# Nanobody replacements against a DUF7448 domain-containing protein

The starting design is a nanobody with no reliably modelled position on its target, a DUF7448 domain-containing protein from Micrococcales. Nothing here was made or tested; all structures and binding effects are computed.

Target: MSAGVERIEASDGYYYEDGPSLSQSDQSEIGNLLIGKSVTKVADDHLLLSDGTLVKLVGNDGGCACSAGCYDLTELNGTENVITNVEFEDKPGSDYADDWHDGYYKIFVLAGDQRINLATFEGSDGNGYYGTGYWILVRKPEVS

Starting nanobody: EVQLVESGGGLVQAGGSLRLSCVASGITIKDDHMAWYRQPPGNERDWVATIVDDKTYYADSVKGRFTVSRDNAKNTLYLQMNSLEPEDTATYYCWDHEEEIWGQGTLVTVSS

Numbering is sequential along each chain, and residues belong to the nanobody unless marked as the target's.

## H97→T

Does H97→T, in CDR3, tend to improve or spoil binding?

Result: It tends to spoil predicted binding, so the start remains the working design. Neither version docks convincingly, leaving no contacts to explain the difference.

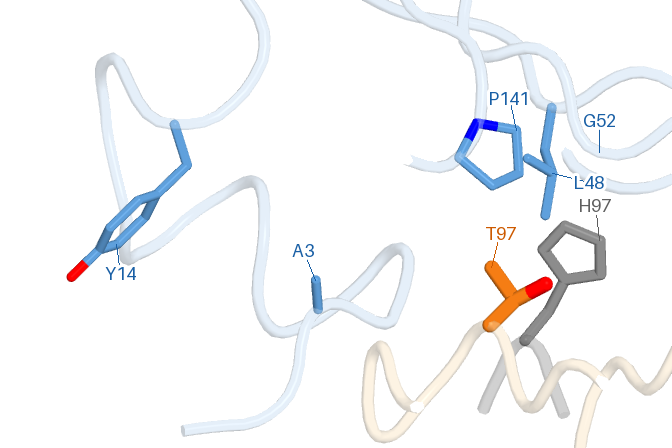
H97→T is shown with the old side chain gray, the new one orange, and target Y14, L48 and P141 blue. Here and below, any dashes link polar atoms that lie close in one sampled model; only those that persist from model to model count as bonds in the text.

## H97→R

What does H97→R do to binding?

Result: It strengthens predicted binding and enters the working design. The nanobody now settles on the target, with R97 against target L48. Arginine's long hydrocarbon stem may suit that nonpolar neighbour.

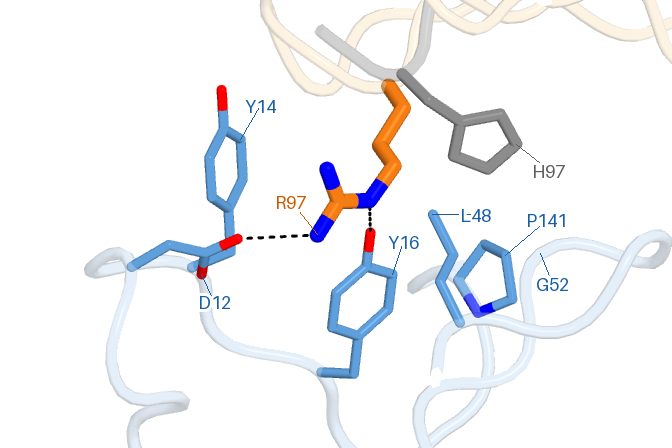
H97→R is shown with target Y14, Y16 and L48.

## Y57→N and R97→W

True or false: the variant with Y57→N and R97→W binds less tightly than the working design.

Result: True, far less tightly in the prediction. Beforehand, Y57 in CDR2 rests on target S38, T40 and S50, and R97 on target L48. Afterwards no dependable placement remains, and neither replacement can be blamed alone.

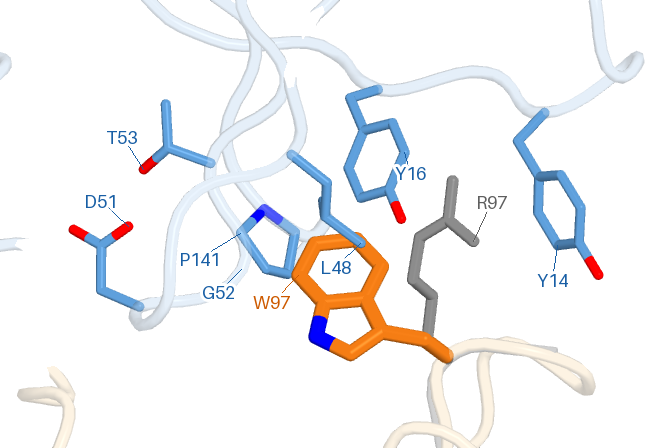
R97→W is overlaid on the earlier pose, with target Y14, L48 and G52.

## Y57→R

Is Y57→R likely to improve or spoil binding?

Result: It is predicted to spoil it badly. Docking becomes uncertain, suggesting that a flexible, charged chain cannot replace the flat ring lying across target S38, T40 and S50.

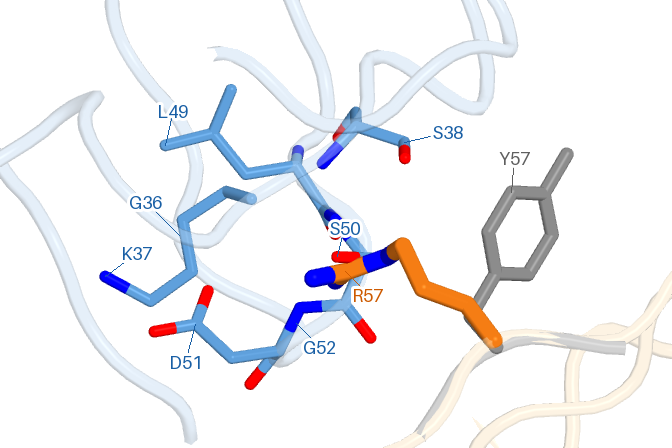
Y57→R is overlaid on the earlier pose, with target K37, S38 and S50.

## W95→M and E100→L

What do W95→M and E100→L, both in CDR3, do to binding?

Result: They greatly weaken predicted binding. W95 lies against target G52 and P141 while E100 only grazes target Y14; the variant has no clear placement. Losing tryptophan's broad face may matter, but the two effects are not separated.

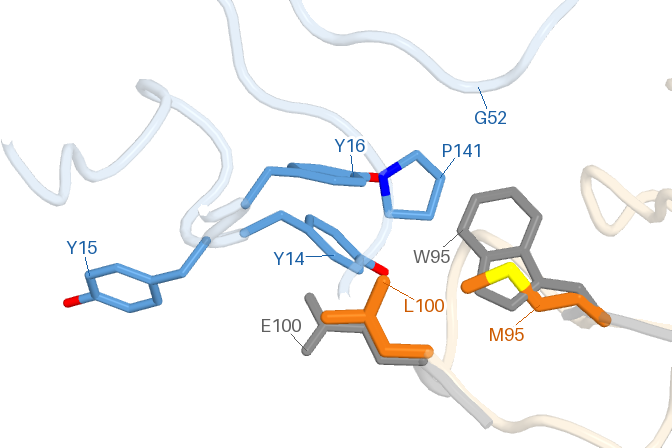
W95→M and E100→L are overlaid on the earlier pose, with target Y14, G52 and P141.

## R97→Y

True or false: R97→Y loosens the working design's hold.

Result: True, predicted binding falls sharply. Arginine contacts target L48, whereas tyrosine leaves the docking unresolved. Its large, rigid ring may fit this spot poorly.

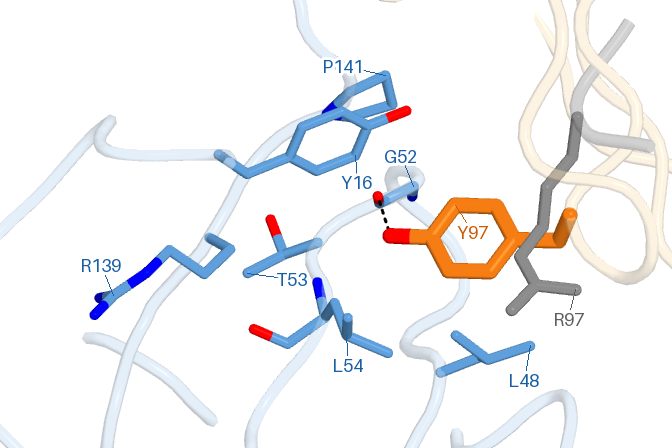
R97→Y is shown with target L48, L54 and R139.

## H33→L and R97→H

Do H33→L, in CDR1, and R97→H together improve or spoil binding?

Result: They improve predicted binding, and both are carried forward. L33 touches target T40 and L48 as histidine does, but its nonpolar side chain probably suits them better. H97 keeps arginine's contact with target L48, adds target L54 and hydrogen-bonds to target Y14. In the framework, W47 gains contact with target K37, and W102 with target P141 and E142.

Because H97 is the original residue, this variant differs from the start only by H33→L. Leucine therefore accounts for the gain over the start, although its share of the gain over the R97 design is unknown.

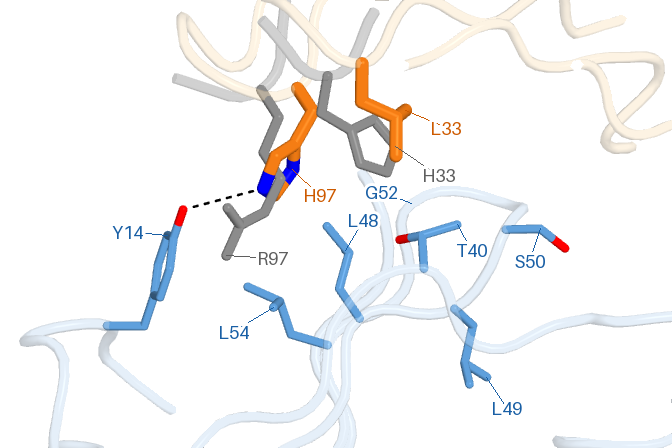
H33→L and R97→H are shown with target Y14, T40, L48 and L54.

## Y57→R with L33 present

What does Y57→R do to binding in this working design?

Result: It greatly weakens predicted binding here too. Tyrosine's contacts with target S38, T40 and S50 give way to uncertain docking, so the ring appears important with either set of neighbours.

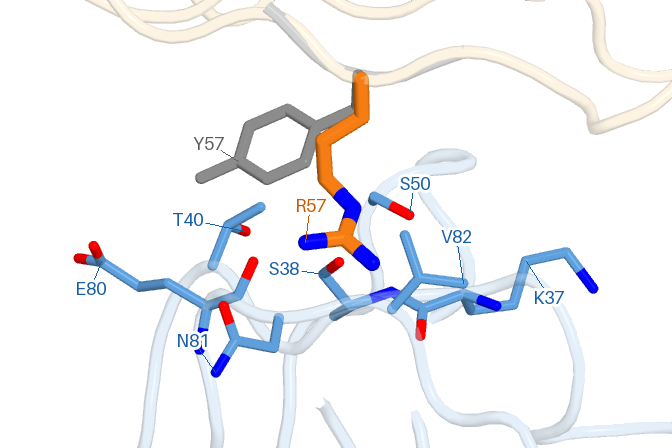
Y57→R is overlaid on the earlier pose, with target S38, T40 and S50.

## L33→V

True or false: the L33→V variant binds less tightly than the working design.

Result: True, it is predicted to bind far less tightly. No convincing complex forms. Valine is also nonpolar, but it is shorter and branches nearer the backbone, so it may fall short of target T40 and L48.

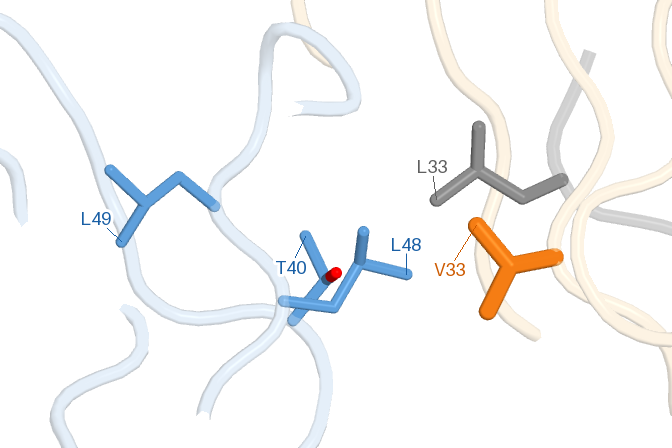
L33→V is shown with target T40, L48 and L49.

## E100→R

Would E100→R tend to improve or spoil binding?

Result: It severely spoils predicted binding. In the working design, E100 forms a salt bridge with target R139. Arginine puts like charges together instead, and H97 loses its hydrogen bond to target Y14. Uncompensated repulsion is a plausible cause.

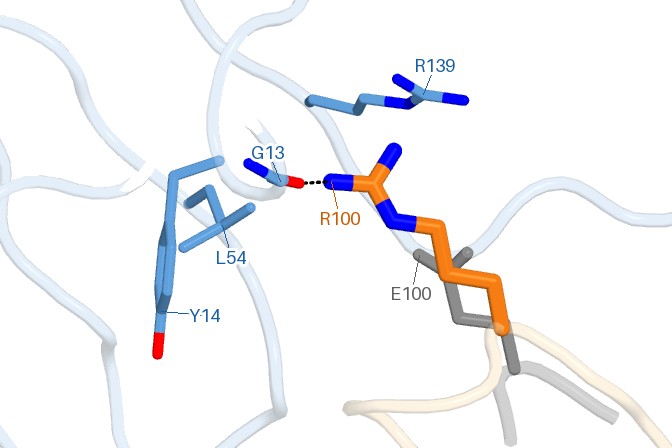
E100→R is shown with target Y14, L54 and R139.

## K55→D

What does K55→D, in CDR2, do to binding?

Result: It weakens predicted binding drastically. K55 rests against target E80 and forms a salt bridge with it, while the variant finds no settled position. Aspartate presumably turns that attraction into repulsion.

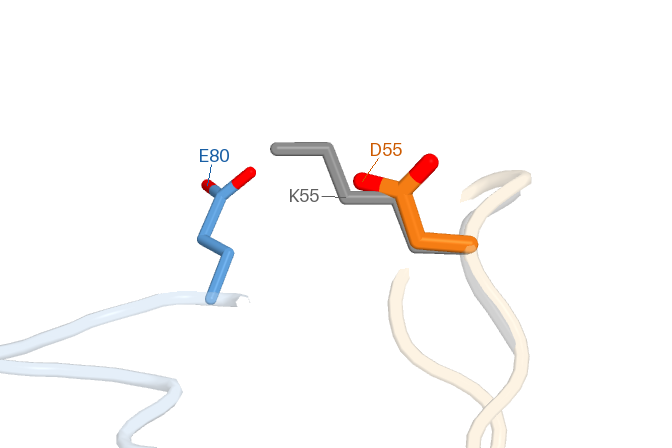
K55→D is overlaid on the earlier pose, with target E80.

## Y57→G

True or false: Y57→G makes binding less tight.

Result: True, by a wide predicted margin. Glycine removes the side chain covering target S38, T40 and S50, and docking becomes unreliable. Since no charge is introduced, losing the ring may be enough, though added backbone flexibility could contribute.

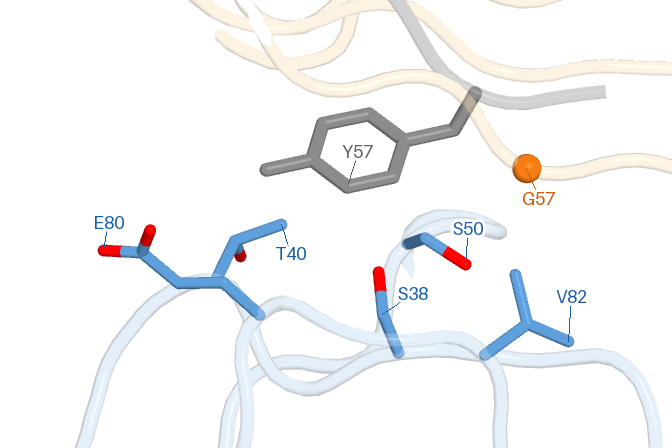
Y57→G is shown with target S38, T40 and S50.

## L33→A

Should L33→A be expected to improve or spoil binding?

Result: It is expected to spoil it greatly. Leucine's packing against target T40 and L48 gives way to an ill-defined complex. As with valine, being nonpolar seems insufficient without enough reach.

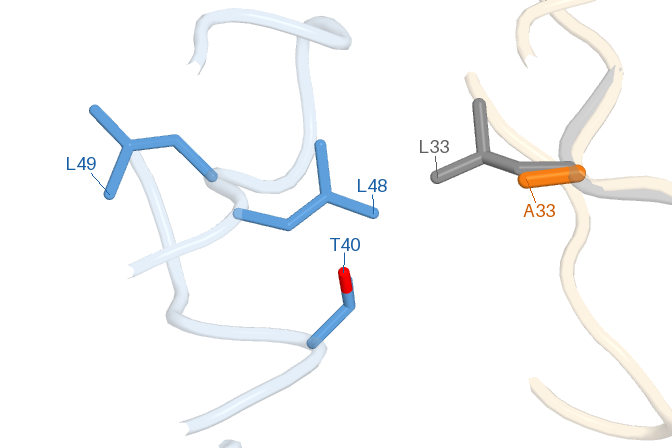
L33→A is overlaid on the earlier pose, with target T40, L48 and L49.

## T50→I

What does T50→I, in CDR2, do to binding?

Result: It sharply weakens predicted binding. The nanobody's T50 touches target S50 and hydrogen-bonds to its backbone; with isoleucine, placement is doubtful. The missing hydroxyl, the extra bulk or both may be responsible.

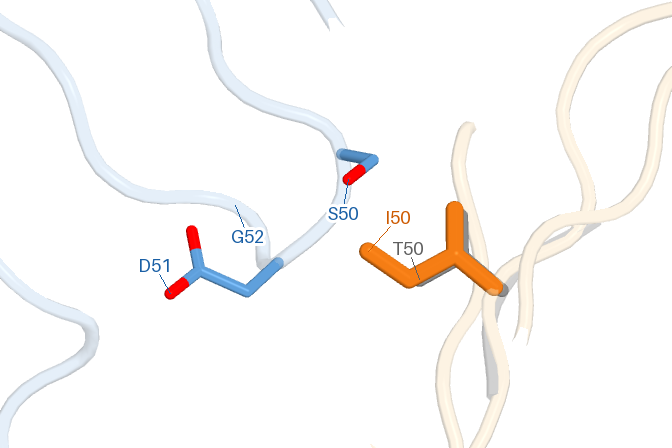
T50→I is overlaid on the earlier pose, with target S50, D51 and G52.

## M34→I

True or false: the variant with M34→I, in CDR1, binds less tightly than the working design.

Result: False; it is predicted to bind more tightly and becomes the working design. Neither residue consistently touches the target, so contacts do not explain the gain. This position usually points into a nanobody's core, and isoleucine might help position neighbouring L33.

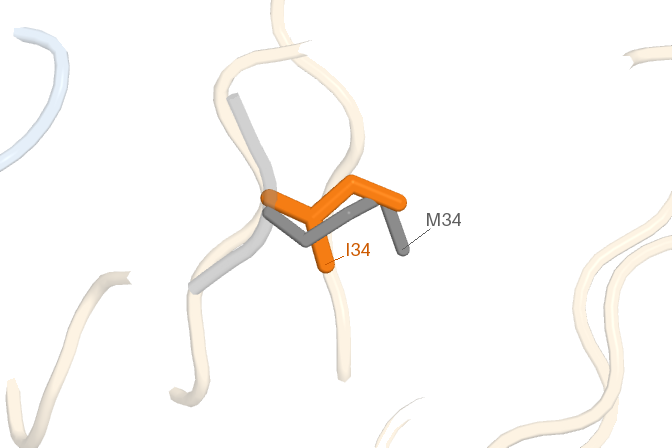
M34→I is shown with no target residue close enough to draw.

## Y58→R and E100→R

Do Y58→R, in CDR2, and E100→R tend to improve or spoil binding?

Result: They seem to do neither in the prediction, so the working design stays. Y58 only brushes target G36, and R58 makes no lasting contact. R100 again trades the salt bridge with target R139 for a like-charge encounter, but now also lies against that arginine and forms a salt bridge with target E142. L33 gains contact with target G52, while H97 loses its hydrogen bond and packing with target Y14.

The new bridge may offset the losses. Both I34 and R58 distinguish this variant from the earlier E100→R variant, so neither alone can be credited with the milder outcome.

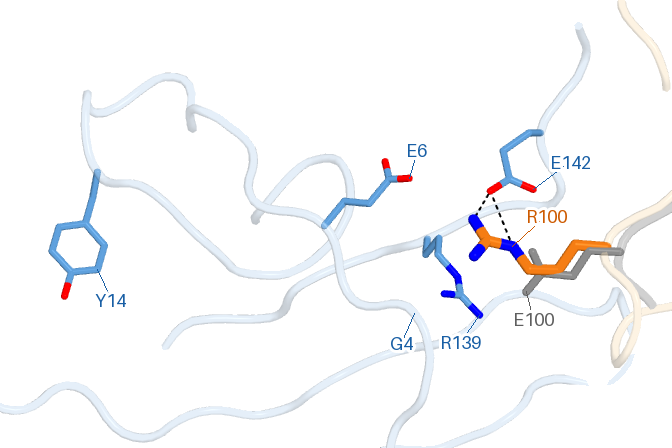
E100→R is shown with target Y14, R139 and E142.

## T28→N

What does T28→N, in CDR1, do to binding?

Result: Nothing notable; predicted binding holds roughly steady, and T28 stays. Both residues are small and polar, and neither maintains contact with the target.

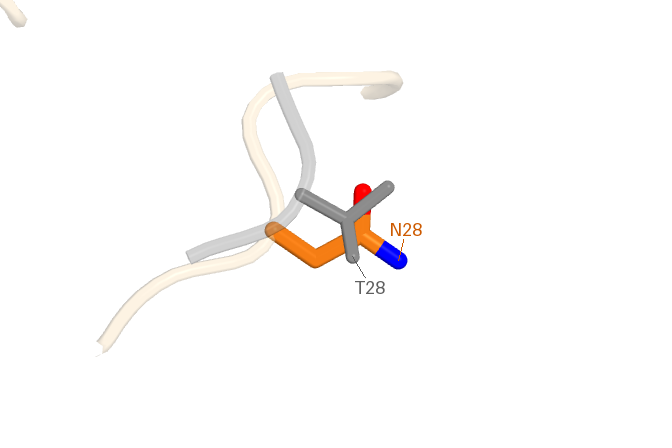
T28→N is shown with no target residue close enough to draw.

## The design with H33→L and M34→I

The best design overall carries H33→L and M34→I. Its predicted binding is far better than the start's, though its interface is modelled with only moderate confidence.

Final nanobody: EVQLVESGGGLVQAGGSLRLSCVASGITIKDDLIAWYRQPPGNERDWVATIVDDKTYYADSVKGRFTVSRDNAKNTLYLQMNSLEPEDTATYYCWDHEEEIWGQGTLVTVSS

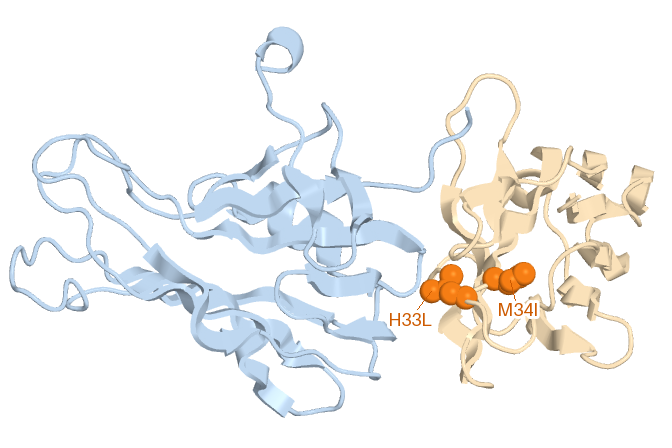
The whole complex shows the target in pale blue, the nanobody in pale orange, and L33 and I34 as orange spheres.

## What this target wants from a binder

The predictions favor leucine at 33 against target T40 and L48, with isoleucine beside it at 34. In CDR2, they favor Y57's ring across target S38, T40 and S50, a small hydrogen-bonding T50 at target S50, and positive K55 opposite target E80. In CDR3, they favor W95's broad face on target G52 and P141, H97 among target Y14, L48 and L54 when L33 is present, and negative E100 opposite target R139.

Other modelled contacts, never varied, join V52 to target T40, Y37 and W47 to the region around target D51, and R45 and W102 to the target's P141–V143 loop.

The predictions argue against shortening L33, removing Y57's ring, putting isoleucine at 50, reversing K55's charge, or placing threonine or tyrosine at 97. Arginine at 100 is costly alone and no better than neutral in the combination tried.